# Fitting a minibinder around a phenylalanine

A phenylalanine on a loop of our target, a DUF4279 domain-containing protein from Bacillales, nestles between two helices of a 65-residue minibinder.

The target sequence: MEKTNLYSYIVFEGNDDFPLEAVTNRLQVQPTETWKVGERVAPNHPINKKVRFYTAWKYQIEKETMDSDDVLCPLLEVFRDKTHIINELKKELNVNVRLQLVIFIYDGHTPGLFIHPEFAQFAAAINTGLDIDMYAYSYSEPEEF

The starting binder: MSPRLEVTEEKLKEKGLEELIPLLEYMKKNGYPEEEIYEIFDYIIHNPDRITDADLEKLYKIVYN

That residue is target Phe53. Binder helices 3 and 4 surround it, while helix 1 lies against strands bearing target Phe104 and Tyr135. Every structure and binding effect here is a computed best guess, not a measurement.

Each step mutates the working design, the best binder so far. Residues belong to the binder unless marked as the target's.

## Helix 3 and its neighbours

Glu39 forms a salt bridge with target Lys58, and Tyr43 hydrogen-bonds to target Asn15. Does E39Q/Y43F favour or disfavour binding? It is predicted to disfavour it heavily. No reliable pose emerges, so contacts cannot tell us why.

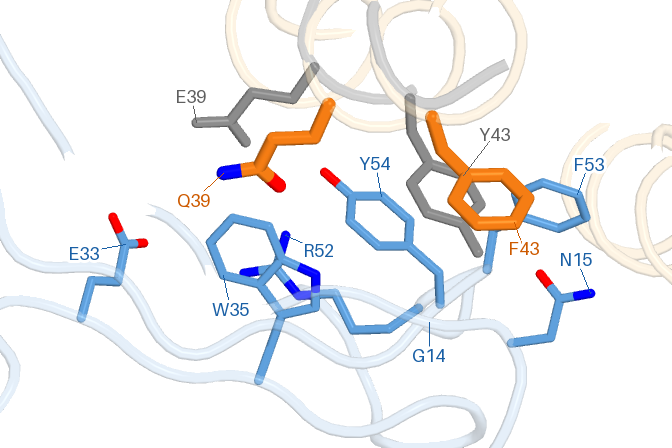
E39Q/Y43F laid onto the earlier pose, with old side chains gray, new ones orange and target residues, including Asn15, Trp35 and Phe53, blue. Each close-up shows one of several predicted models, with close polar atoms joined by dashes; the text goes by what most predictions agree on, which may be fewer bonds.

Glu36 only grazes target Val41, and Glu39 sits near the like-charged target Glu33. How is binding affected by E36Y/E39Q? Positively, in the prediction, and both mutations are kept. Tyr36 rests against target Val41 and Lys50 and hydrogen-bonds to the backbone of target Val51. Gln39 meets target Trp35 and bonds to target Arg52. Added packing and less repulsion probably outweigh the lost salt bridge.

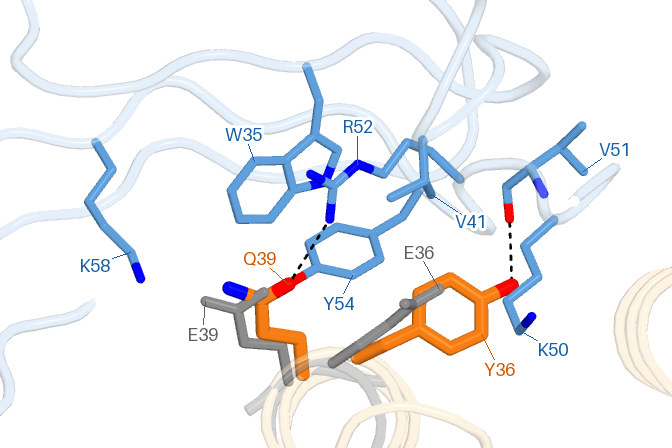
E36Y/E39Q beside target Trp35, Val41, Lys50, Val51 and Arg52.

Tyr43 lies against target Glu13, Gly14, Phe53 and Tyr54, while Lys58 has no lasting partner. Does Y43F/K58R weaken binding? No, predicted binding strengthens, and the pair is carried forward. Phe43 keeps the packing without the hydrogen bonds. Arg58 leans on target Phe53 and bonds to its backbone, a plausible source of the gain. Both mutations from the first step are now in the working design, so context evidently matters.

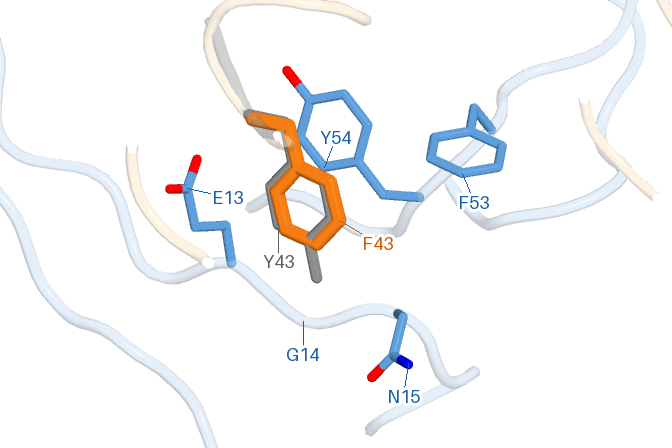
Y43F among target Glu13, Gly14, Asn15, Phe53 and Tyr54.

## The polar contacts and the loops

Arg4 hydrogen-bonds to target Tyr7, Asn47 to target Glu13 and Asn96, and Arg50 to the target backbone at Asn94 and Val95. Ile51 brushes target Phe53. Does R4I/N47K/R50Q/I51F bring stronger binding than the working design? No, modelled binding weakens sharply. Phe51 reaches target Phe53, but those hydrogen bonds vanish, which likely costs more.

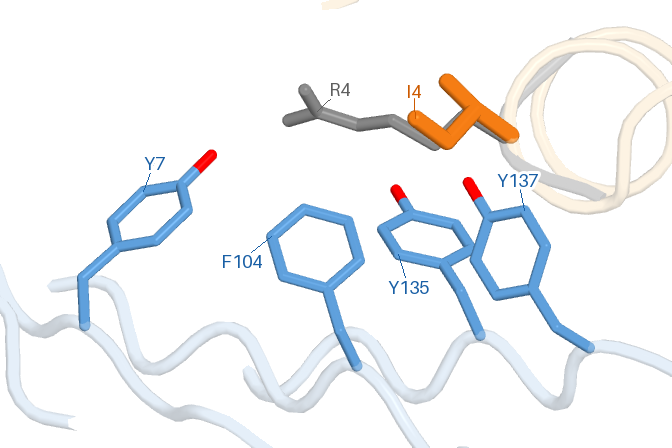
R4I near target Tyr7, Phe104 and Tyr135.

Tyr32 and Pro33 touch target Lys50, Tyr38 skims target Tyr9 and Asp133, and Gln39 bonds to target Arg52. Does Y32R/P33D/Y38F/Q39I help or hinder binding? It is expected to hinder it greatly, and the binder cannot be placed with confidence. Arginine near a lysine and the loss of glutamine's amide are possible causes.

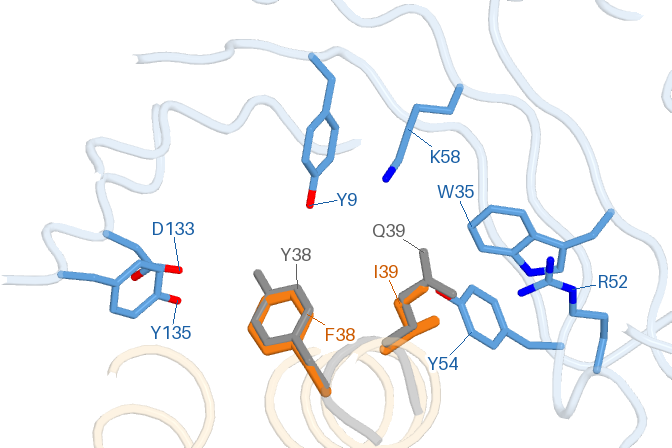
Y38F/Q39I laid onto the earlier pose, near target Tyr9, Trp35 and Arg52.

Arg50 holds the target backbone at Asn94 and Val95, and Arg58 holds it at Phe53. What does R50Y/R58I do to binding? Predicted binding falls steeply. Tyr50 still packs and hydrogen-bonds along the same loop, but Ile58 loses touch with the target, suggesting that arginine's reach is missed.

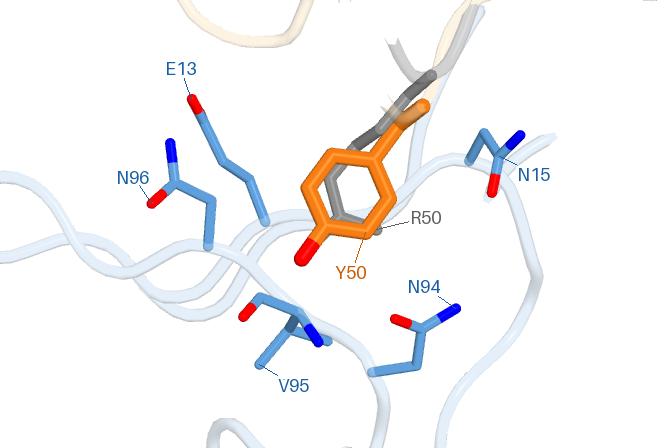
R50Y beside target Asn15, Asn94, Val95 and Asn96.

## Around target Val51 and Phe53

Tyr36 bonds to the backbone of target Val51, and Leu59 rests on target Phe53. Does Y36F/L59A weaken binding? Yes, by a wide computed margin. Both new residues still touch the target, but Phe36 has no hydroxyl for that bond and Ala59 offers less nonpolar surface. Either could be responsible.

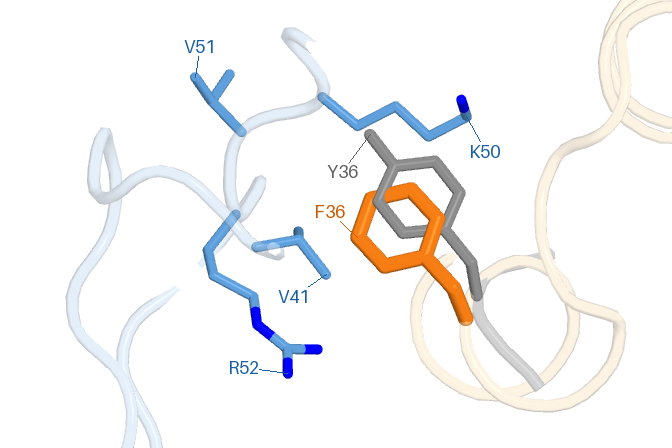
Y36F beside target Val41, Lys50 and Val51.

Asn47 bonds to target Glu13 and Asn96, and Ile62 sits against target Val51. Does N47E/I62K improve on the working design? No, predicted binding is far weaker, with no dependable pose. An acid facing target Glu13 and a charge at a nonpolar contact may both be unwelcome.

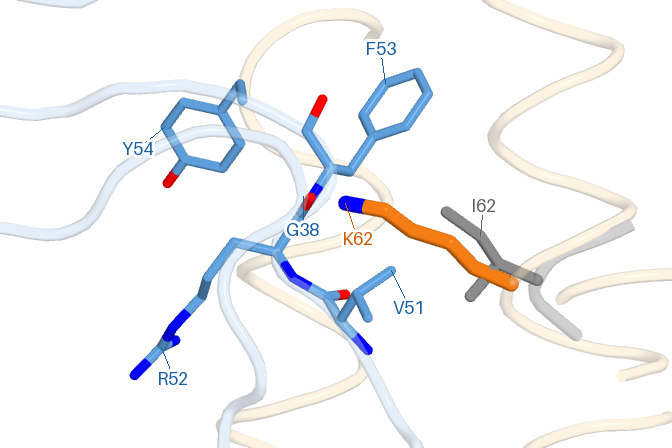
I62K laid onto the earlier pose, near target Val51 and Phe53.

Ile44 touches target Phe53, and Asp55 hydrogen-bonds to target Asn15. Is I44F/D55E favourable or unfavourable for binding? Very unfavourable, as modelled, and the binder's placement becomes uncertain. Both side chains grow, so crowding is a reasonable guess.

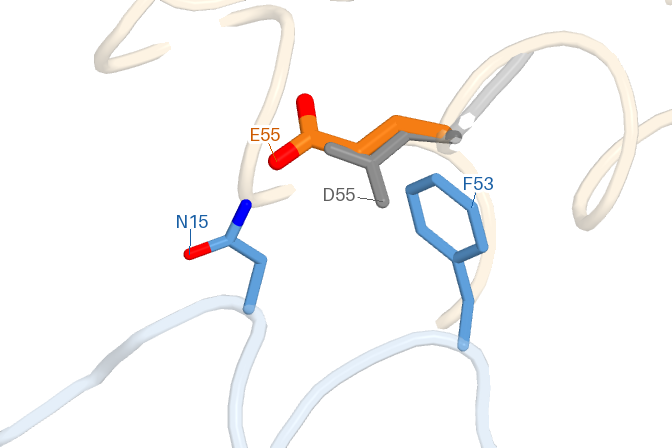
D55E laid onto the earlier pose, near target Asn15 and Phe53.

Ile40 and Leu59 both press against target Phe53. How does binding respond to I40F/L59V? Very negatively, the prediction says. Both replacements still meet the ring, but Asp55 loses its bond to target Asn15, and Arg50 its bond to target Val95. Reshaping this cluster may shift the binder.

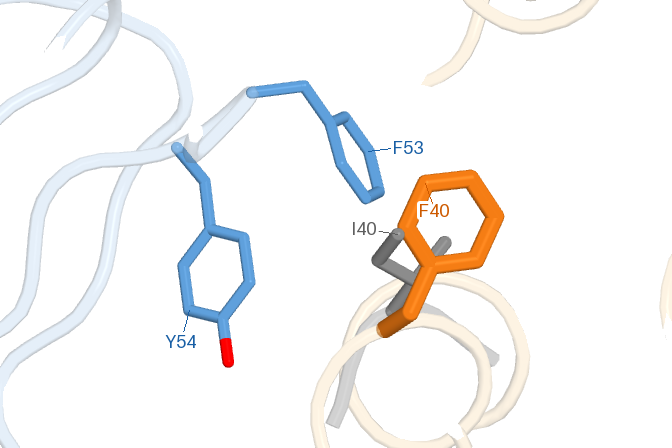
I40F beside target Phe53 and Tyr54.

## The binder's loops and outer contacts

Tyr32 and Pro33 lie against target Lys50, Pro48 has no regular partner, and Ile51 hardly reaches target Phe53. Does Y32F/P33E/P48K/I51V weaken binding? No, it is predicted to strengthen it, and this becomes the working design. Phe32 stays on target Lys50, Glu33 grazes target Asn48, and Lys48 and Val51 make no steady contact. Elsewhere, His46 gains a hydrogen bond to target Arg98, and Asp55 settles against target Phe53. The benefit may be indirect, and no single mutation can claim it.

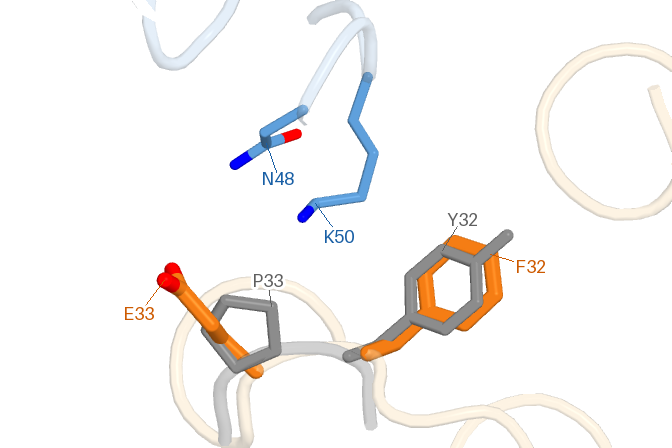
Y32F/P33E beside target Asn48 and Lys50.

Pro3 touches target Tyr135 and Tyr137, while Tyr36, Arg50 and Arg58 all bond to the target backbone. Does P3L/Y36F/R50W/R58M give tighter binding? No, computed binding weakens. Leu3, Phe36 and Trp50 maintain packing, and Met58 moves to target Val37. Bonds to target Val51, Phe53 and Asn94 disappear, as do those from His46 to target Asn96 and Arg98, and packing apparently cannot replace them.

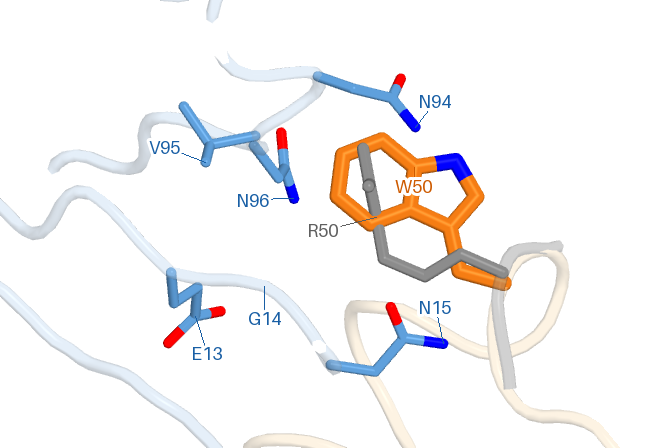
R50W beside target Asn15, Asn94, Val95 and Asn96.

## Across the target's strands

Tyr38 lightly touches target Tyr9, Gln100, Asp133 and Tyr135, and Arg58 holds target Phe53. Does Y38R/R58D favour or disfavour binding? It strongly disfavours predicted binding. Arg38 lands near target Lys58, Asp58 finds no partner, and Arg4 loses its bond to target Tyr7. Repulsion and lost bonds probably both contribute.

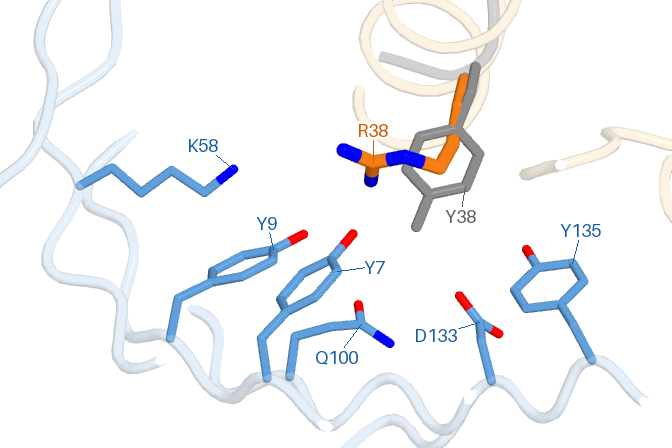
Y38R near target Tyr9, Lys58, Gln100 and Asp133.

Arg4 bonds to target Tyr7, and Asn47 links target Glu13 and Asn96. How is binding affected by R4M/N47Q? It is expected to suffer badly. Met4 keeps the packing on target Phe104 and Tyr135 but loses the bond, and Gln47 bonds only to target Glu13. His46 also loses its bond to target Arg98. Precisely placed polar groups seem to matter here.

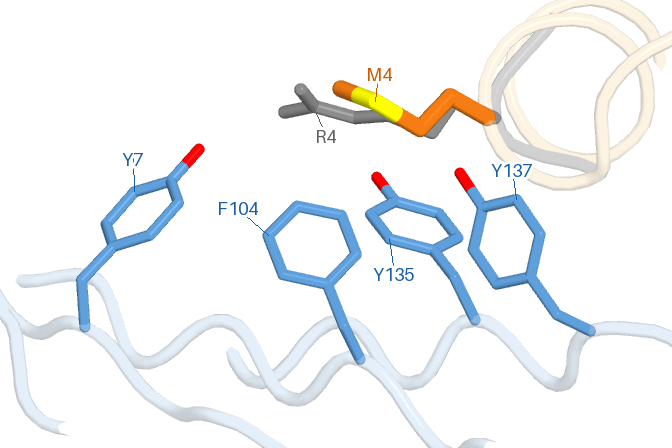
R4M near target Tyr7, Phe104 and Tyr135.

Leu23 has no regular target contact, and Asp42 pairs with target Arg98 close to target Asp131. Does L23V/D42T weaken binding? No, modelled binding looks about the same, and the working design stays. Val23 remains out of contact, Thr42 just brushes target Arg98 and Gln100, and helix 1 rearranges its contacts. Losing an attraction and a repulsion together may cancel out.

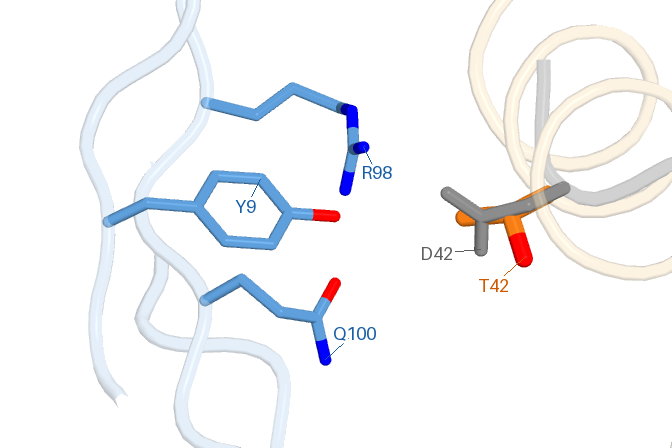
D42T near target Tyr9, Arg98 and Gln100.

Val7 rests on target Tyr135, which Tyr38 grazes, while Gln39 and Arg58 bond to target Arg52 and Phe53 respectively. Does V7F/Y38A/Q39F/R58M bring stronger binding? No, it is predicted to be much weaker. Phe7 meets target Asp133 and Tyr135, Phe39 target Trp35, and Met58 target Val37, while Ala38 falls short. Both hydrogen bonds are gone, a likely part of the cost.

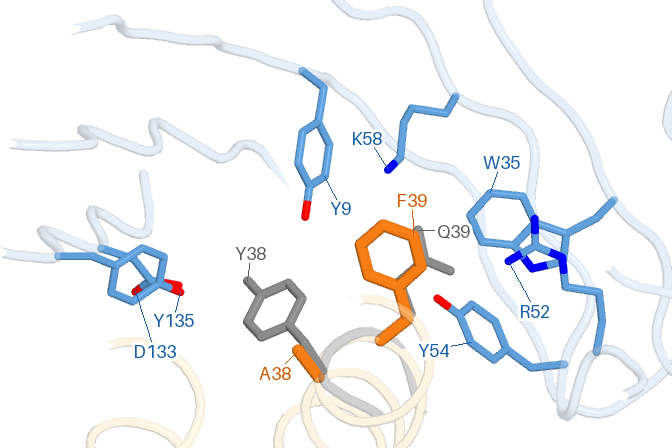
Y38A/Q39F near target Tyr9, Trp35 and Arg52.

Phe43 sits against target Phe53 and Tyr54, and Tyr36, Arg50 and Arg58 bond to the target backbone. Does Y36E/F43Y/R50Y/R58I help or hinder binding? It severely hinders it in the prediction, leaving no trustworthy pose. Giving up the contacts gained at positions 36 and 58 is a plausible cause.

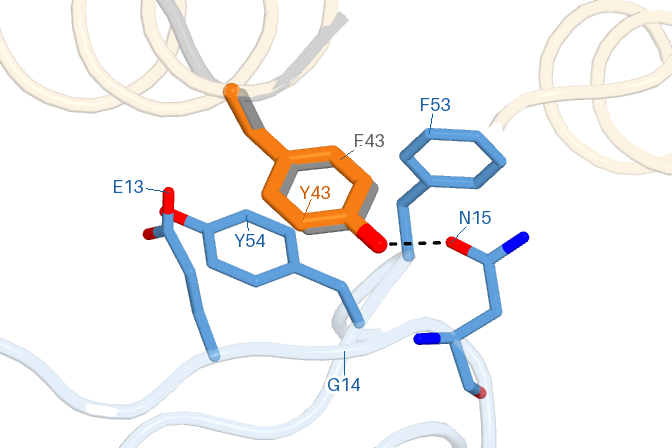
F43Y near target Glu13, Asn15, Phe53 and Tyr54.

## The whole interface

The best design combines E36Y/E39Q, Y43F/K58R and Y32F/P33E/P48K/I51V. It is predicted to bind far better than the start, with a confidently modelled interface.

Its sequence: MSPRLEVTEEKLKEKGLEELIPLLEYMKKNGFEEEYIYQIFDFIIHNKDRVTDADLERLYKIVYN

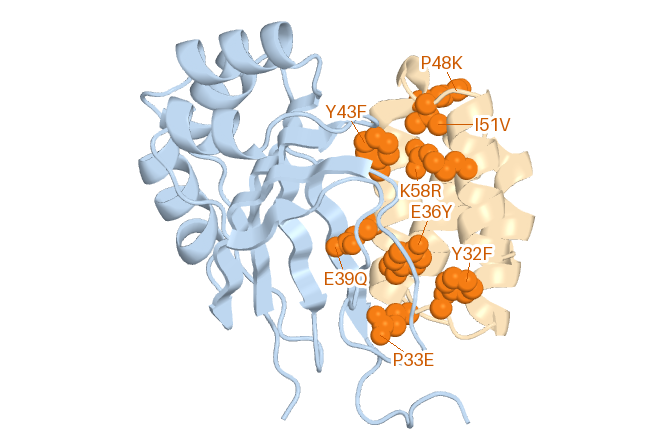
The final complex, with the target pale blue, the binder pale orange and side chains that differ from the start as orange spheres.

The predictions favour a snug nonpolar cradle for target Phe53, made of Ile40, Phe43, Ile44 and Leu59, with Ile62 on target Val51. Around it, they favour side chains that both pack and hydrogen-bond: Tyr36, Arg50 and Arg58 on the target's loop backbones, Gln39 by target Trp35 and Arg52, and Arg4 among the target's aromatic rings. His46, Asn47 and Asp55 complete the polar network, while position 42 and the binder's loops appear more tolerant.

Because the mutations came in groups, these preferences are inferences. The predictions argue against resizing the cradle's side chains, adding charges beside like charges, and trading a hydrogen bond to the target's loops at positions 36, 39 or 58 for nonpolar contact alone.